The target is ClpS from Pseudomonadota, an adapter that delivers proteins to the ATP-dependent Clp protease. The site spans two loops and their neighbouring helices, and the binder is a nanobody.

Target sequence: MAGRDSDTAIYKEDKTKAKEKSPSMYKILLLNDDFTPMEFVIEVLKIFFYMNQDEATRIMLKVHTEGVGVCGVYTSDIANTKVKQVVAFARKNQHPLRCVMEEN

Starting nanobody: ELQLVESGGGLVQAGGSLTVSCAASGRTFSIYRMGWSRQAPGKERELVAGISRRGRTRYADTVKGRFTISRDNAKNTLYLQMNSLKPEDTAMYYCAALRNLPDYTYTRYWGQGTQVTVSG

The nanobody's CDR1 and CDR2 loops meet target Asp34 and Phe35, its CDR3 covers the region around target Pro37 and Met38, and its framework rests against target Gln94 and Pro96. All structures and effects on binding here are computer predictions, not measurements.

## Position 104

What does the replacement Tyr104Ile do to the starting nanobody? Predicted binding is much weaker. The tyrosine lies against target Met38, Ile42, Thr57, Met60 and Leu61, with a backbone hydrogen bond to target Glu39. The variant cannot be placed reliably, perhaps because isoleucine is too short to fill this largely hydrophobic patch.

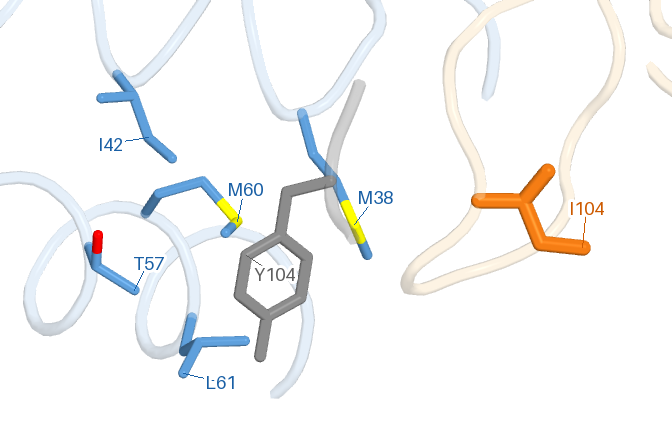
Tyr104Ile overlaid on the earlier pose, with the old side chain gray, the new one orange, and target residues including Met38 and Leu61 blue. Dashes in these pictures mark polar contacts in a single prediction; a bond that most other predictions lack is treated as absent in the text.

## Position 98

How does Leu98Asn fare? It is a far poorer predicted binder. Leucine touches target Pro37, while the variant has no dependable pose. A small amide may cover the proline ring poorly.

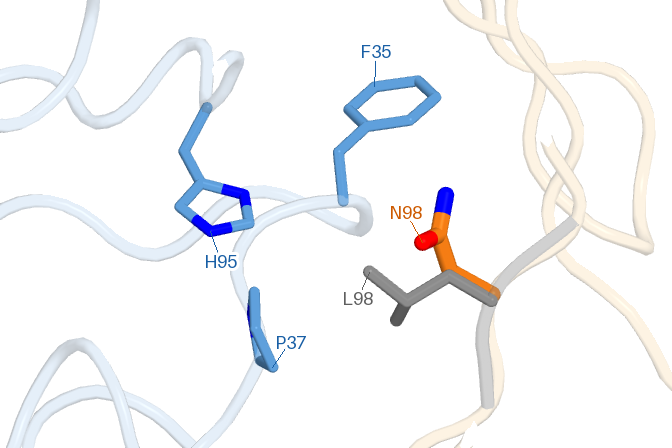
Leu98Asn overlaid on the earlier pose, beside target Phe35, Pro37 and His95.

## Position 58

What about Arg58Gly? It is expected to hurt. The arginine sits near the like charge of target Arg98, but also leans on target Phe35. Glycine leaves the pose uncertain, suggesting that lost packing outweighs any relief from repulsion.

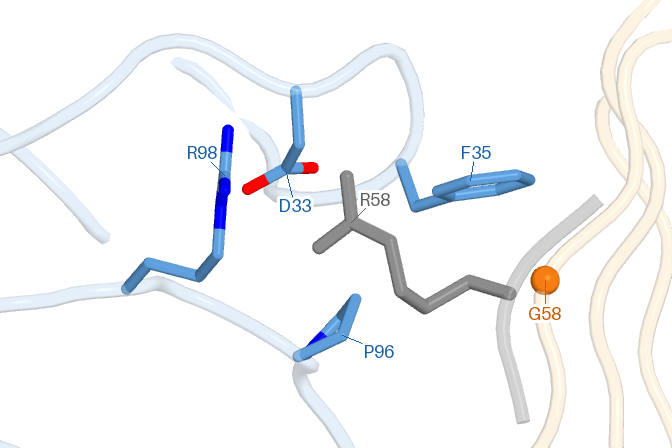
Arg58Gly near target Phe35, Pro96 and Arg98.

## Position 100

What follows from Asn100Ile? The variant is predicted to bind far more weakly. Asparagine contacts target Pro37 and Met38 and hydrogen-bonds to the latter's backbone. An isoleucine side chain cannot form that bond, which may explain why no convincing complex emerges.

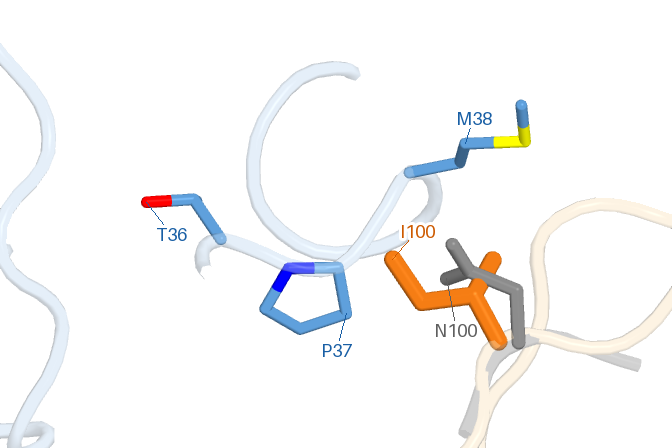
Asn100Ile overlaid on the earlier pose, beside target Pro37 and Met38.

## Position 58 again

And Arg58Tyr? Predicted binding is stronger. Tyrosine keeps the contact with target Phe35, adds target Pro96 and removes the charge beside target Arg98. A neutral ring probably suits these two target rings. This variant becomes the template, the design on which further replacements are made.

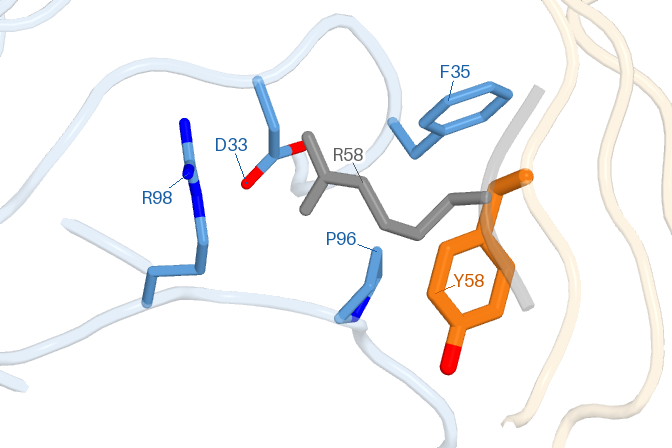
Arg58Tyr near target Phe35, Pro96 and Arg98.

## Position 56

What does the same exchange do nearby, in Arg56Tyr? It is predicted to be very harmful. Arginine forms a salt bridge with target Asp34, whereas the variant has no reliable placement. A bulky, uncharged ring seems a poor partner for that carboxylate.

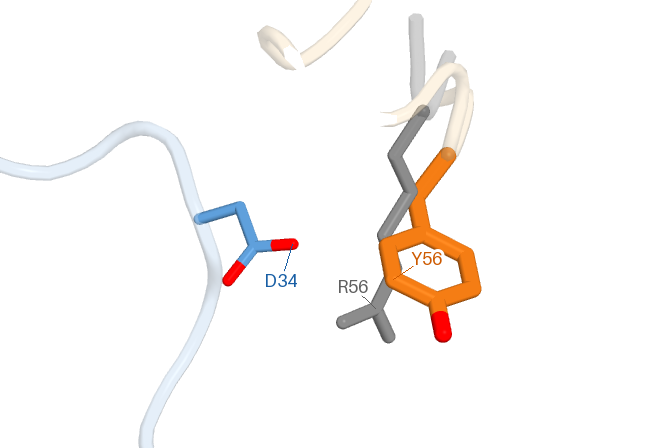
Arg56Tyr beside target Asp34.

## Positions 33 and 54

How does Arg33Asn/Arg54Gly compare? Predicted binding is about the same, so the template stays. Binder Asn33 preserves arginine's hydrogen bond to the backbone of target Asp34 and its contact with target Phe35. Glycine gives up the salt bridge from binder Arg54 to that aspartate. Elsewhere, new CDR3 packing may offset lost hydrogen bonds to target Asn93 and Gln94.

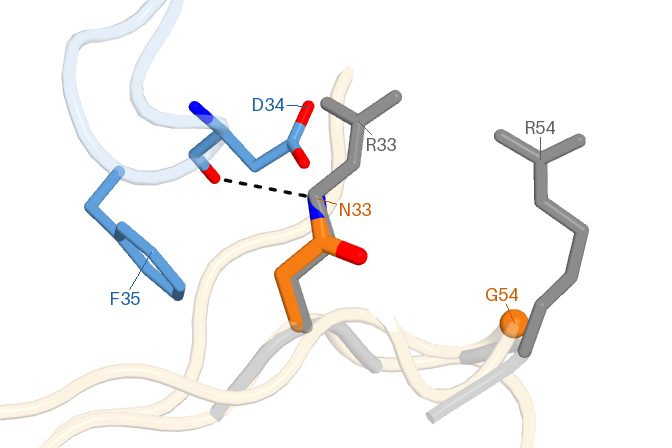
Arg33Asn/Arg54Gly by target Asp34 and Phe35, with the old binder overlaid on the new pose.

## Positions 33 and 56

What comes of Arg33Lys/Arg56Ser? It is a better predicted binder and becomes the template. Lysine keeps the bond to the backbone of target Asp34 but leaves target Phe35, while serine trades the salt bridge with that aspartate for a hydrogen bond. Smaller polar partners may fit better here, though neither replacement can be credited alone.

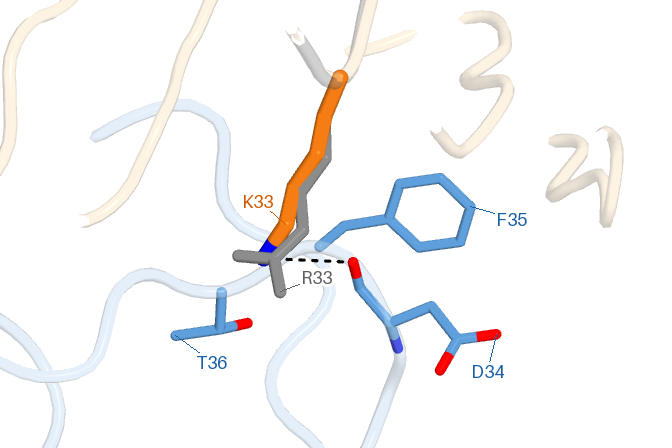
Arg33Lys beside target Asp34, Phe35 and Thr36.

## Positions 58 and 98

Does Tyr58Asn/Leu98Ile shift the balance? Predicted binding hardly moves, and the template is unchanged. Asparagine retains target Pro96 but loses target Phe35, which isoleucine now touches in place of target Pro37. Binder Leu47 and Ser52 gain contacts while binder Lys33 loses its hydrogen bond, so gains and losses may cancel.

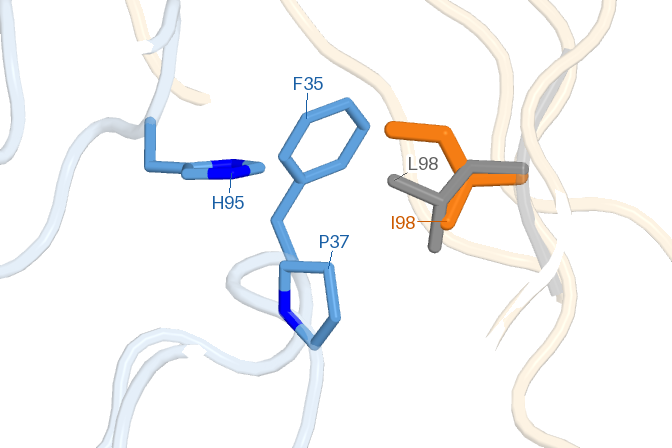
Leu98Ile among target Phe35, Pro37 and His95.

## Position 98 again

What happens with Leu98Glu? It is expected to hurt greatly. Leucine's packing against target Pro37 dwindles to a graze, and binder Lys33 shifts its hydrogen bond from target Asp34 to target Phe35. A carboxylate is probably costly to bury among these rings.

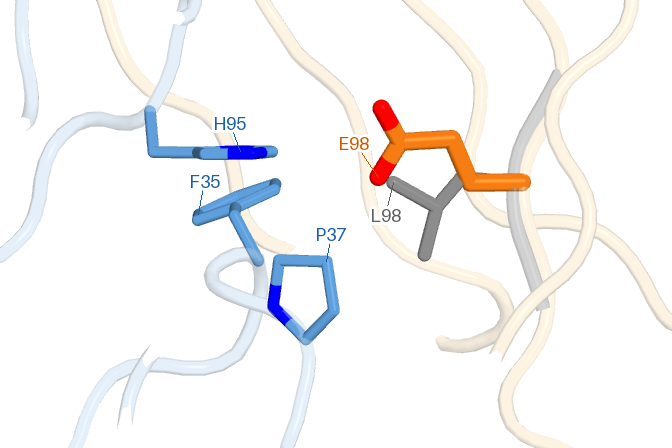
Leu98Glu among target Phe35, Pro37 and His95.

## Position 52

Where does Ser52Tyr lead? To much weaker predicted binding. Serine only brushes target Asp34 and Phe35 in the template, yet tyrosine yields no trustworthy pose. Light contact need not mean room for a large ring.

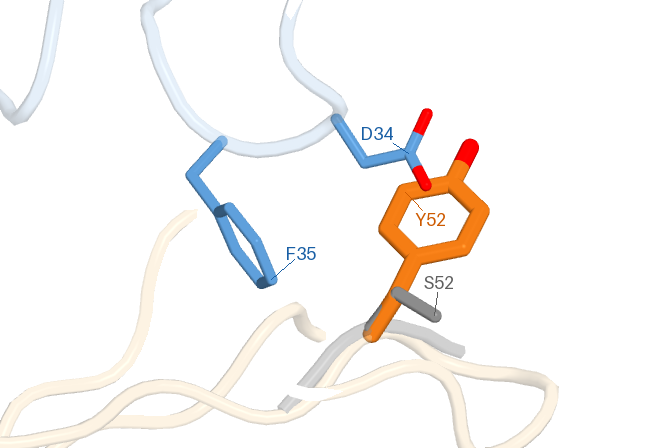
Ser52Tyr beside target Asp34 and Phe35.

## Positions 56 and 104

How about Ser56Ala/Tyr104Arg? This is a far poorer predicted binder, with no settled pose. Alanine lacks the hydroxyl for bonding to target Asp34, and arginine brings charge where tyrosine meets target Met38, Met60 and Leu61. Either or both could be responsible.

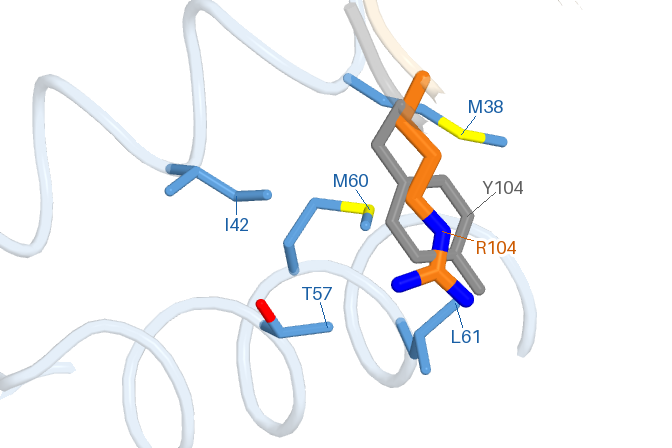
Tyr104Arg near target Met38, Met60 and Leu61.

## Position 100 again

What does Asn100Asp bring? It is predicted to be helpful and joins the template. Aspartate keeps the bond to the backbone of target Met38 and adds contact with target Pro37, although binder Lys33 loses its hydrogen bond. A carboxylate may be the better acceptor for a backbone NH at the start of a helix.

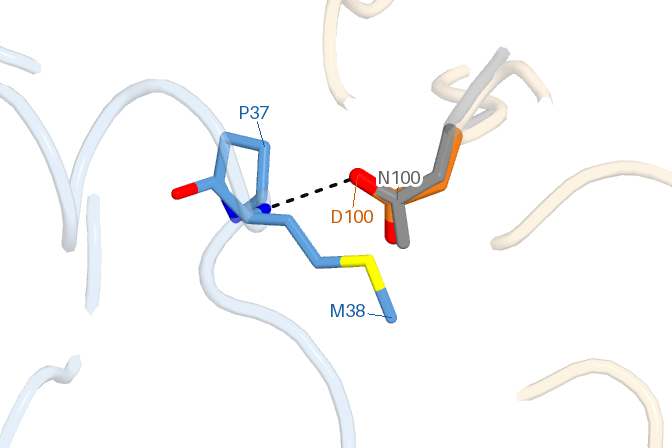
Asn100Asp beside target Pro37 and Met38.

## Position 50

What is the effect of Gly50Leu? The variant is predicted to bind more tightly and is carried forward. Glycine scarcely reaches target Phe35, whereas leucine rests on both it and target Pro96, plausibly filling a hydrophobic gap. Binder Lys33 regains its bond to target Asp34, while it and binder Asp100 shed some packing.

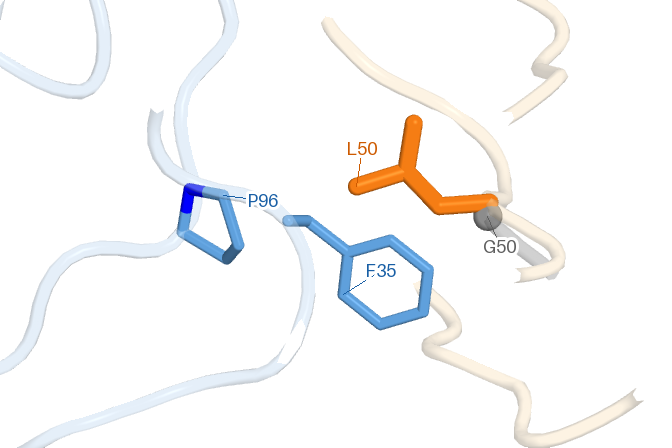
Gly50Leu beside target Phe35 and Pro96.

## Position 106

Does Tyr106Met make a difference? It is predicted to be harmless, but no gain, so the template keeps tyrosine. Methionine covers the same target residues, Pro37 and Glu39, and its backbone adds a hydrogen bond to the latter. The ring appears dispensable.

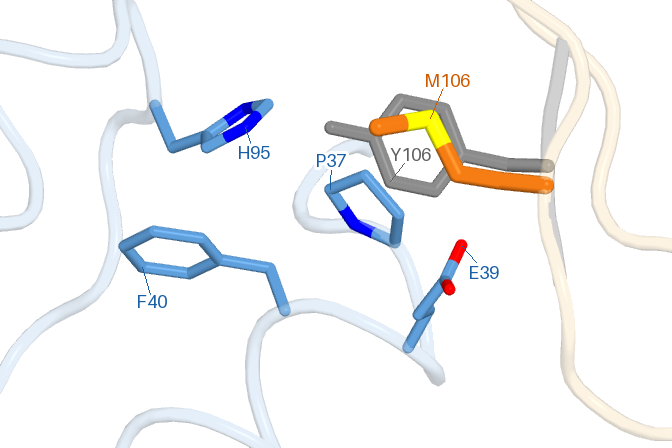
Tyr106Met near target Pro37, Glu39 and Phe40.

## Positions 51 and 106

And Ile51Phe/Tyr106Leu? Predicted binding is far weaker. In the template, the isoleucine hardly meets target Phe35 and the tyrosine lies on target Pro37 and Glu39; the variant cannot be positioned with confidence. Phenylalanine might distort CDR2, or branched leucine might fit poorly, but the contacts do not settle it.

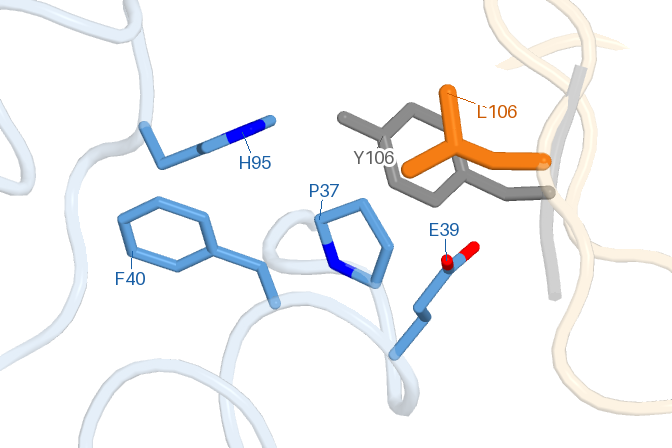
Tyr106Leu near target Pro37, Glu39 and Phe40.

## Histidine at position 98

How does Leu98His fare? It is an about equally good predicted binder and is not adopted. Packing on target Pro37 gives way to a hydrogen bond with the backbone of target Phe35, and the backbone of binder Tyr106 bonds to target Glu39. Polarity seems tolerable here when it finds a partner.

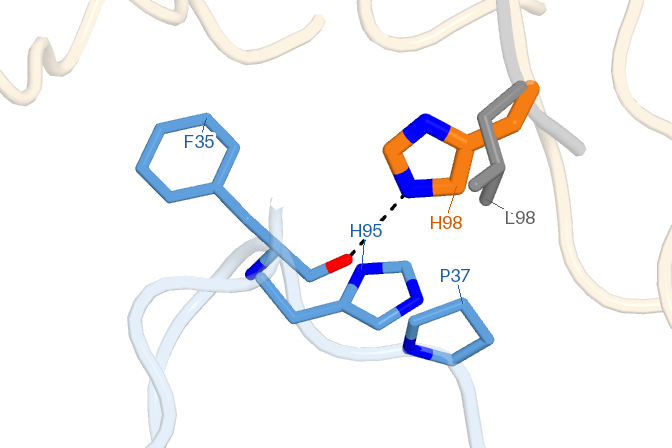
Leu98His among target Phe35, Pro37 and His95.

## Position 33

What does Lys33Trp do? It is predicted to be very harmful. Lysine touches target Asp34 and bonds to its backbone; tryptophan moves both interactions to target Phe35. The rigid ring may fit this loop badly, though the contacts alone do not explain so large a loss.

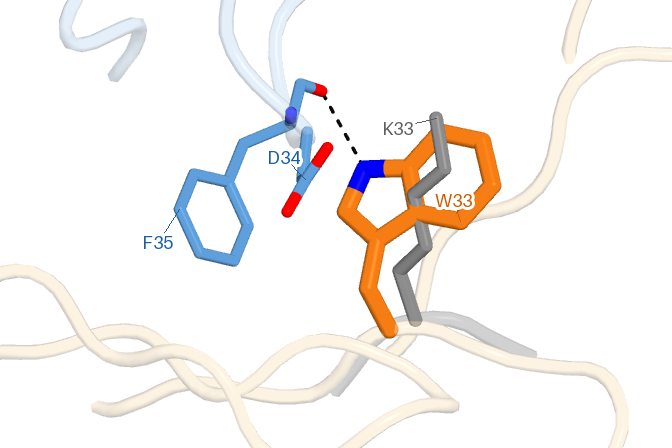
Lys33Trp beside target Asp34 and Phe35.

## What ClpS wants from a binder

The best design overall carries Arg33Lys/Gly50Leu/Arg56Ser/Arg58Tyr/Asn100Asp. It is a far better predicted binder than the starting nanobody, with a confidently modelled interface.

Final sequence: ELQLVESGGGLVQAGGSLTVSCAASGRTFSIYKMGWSRQAPGKERELVALISRRGSTYYADTVKGRFTISRDNAKNTLYLQMNSLKPEDTAMYYCAALRDLPDYTYTRYWGQGTQVTVSG

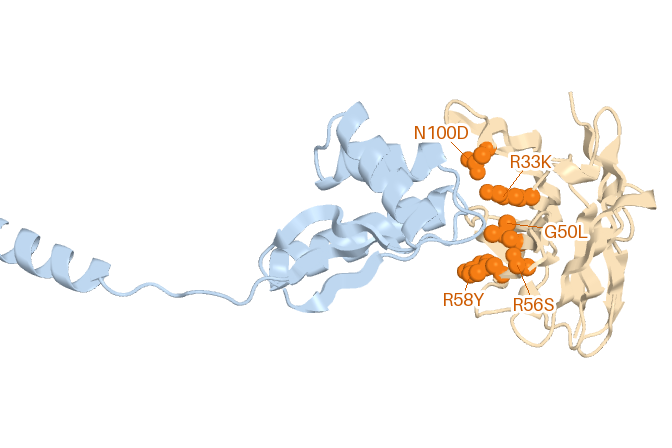
The final complex, with the target pale blue, the binder pale orange and the changed side chains as orange spheres.

In CDR3, the predictions favor tyrosine at binder position 104 against the target's methionine-rich patch, and a small hydrogen-bond acceptor at 100, preferably aspartate, for the backbone of target Met38. Near target Pro37, binder position 98 takes leucine or histidine, and 106 takes tyrosine or methionine.

Over target Phe35 and Pro96, they favor uncharged packing from binder Leu50 and Tyr58. Around target Asp34, they favor polar partners such as binder Lys33 and Ser56 together, with no salt bridge required. Binder Arg45, Leu47 and Arg108 hold the target stretch from Asn93 to Pro96, though no variant tests them.

The predictions argue against large aromatic side chains at binder positions 33, 52 and 56, asparagine or glutamate at 98, isoleucine at 100 or 104, and glycine at 58.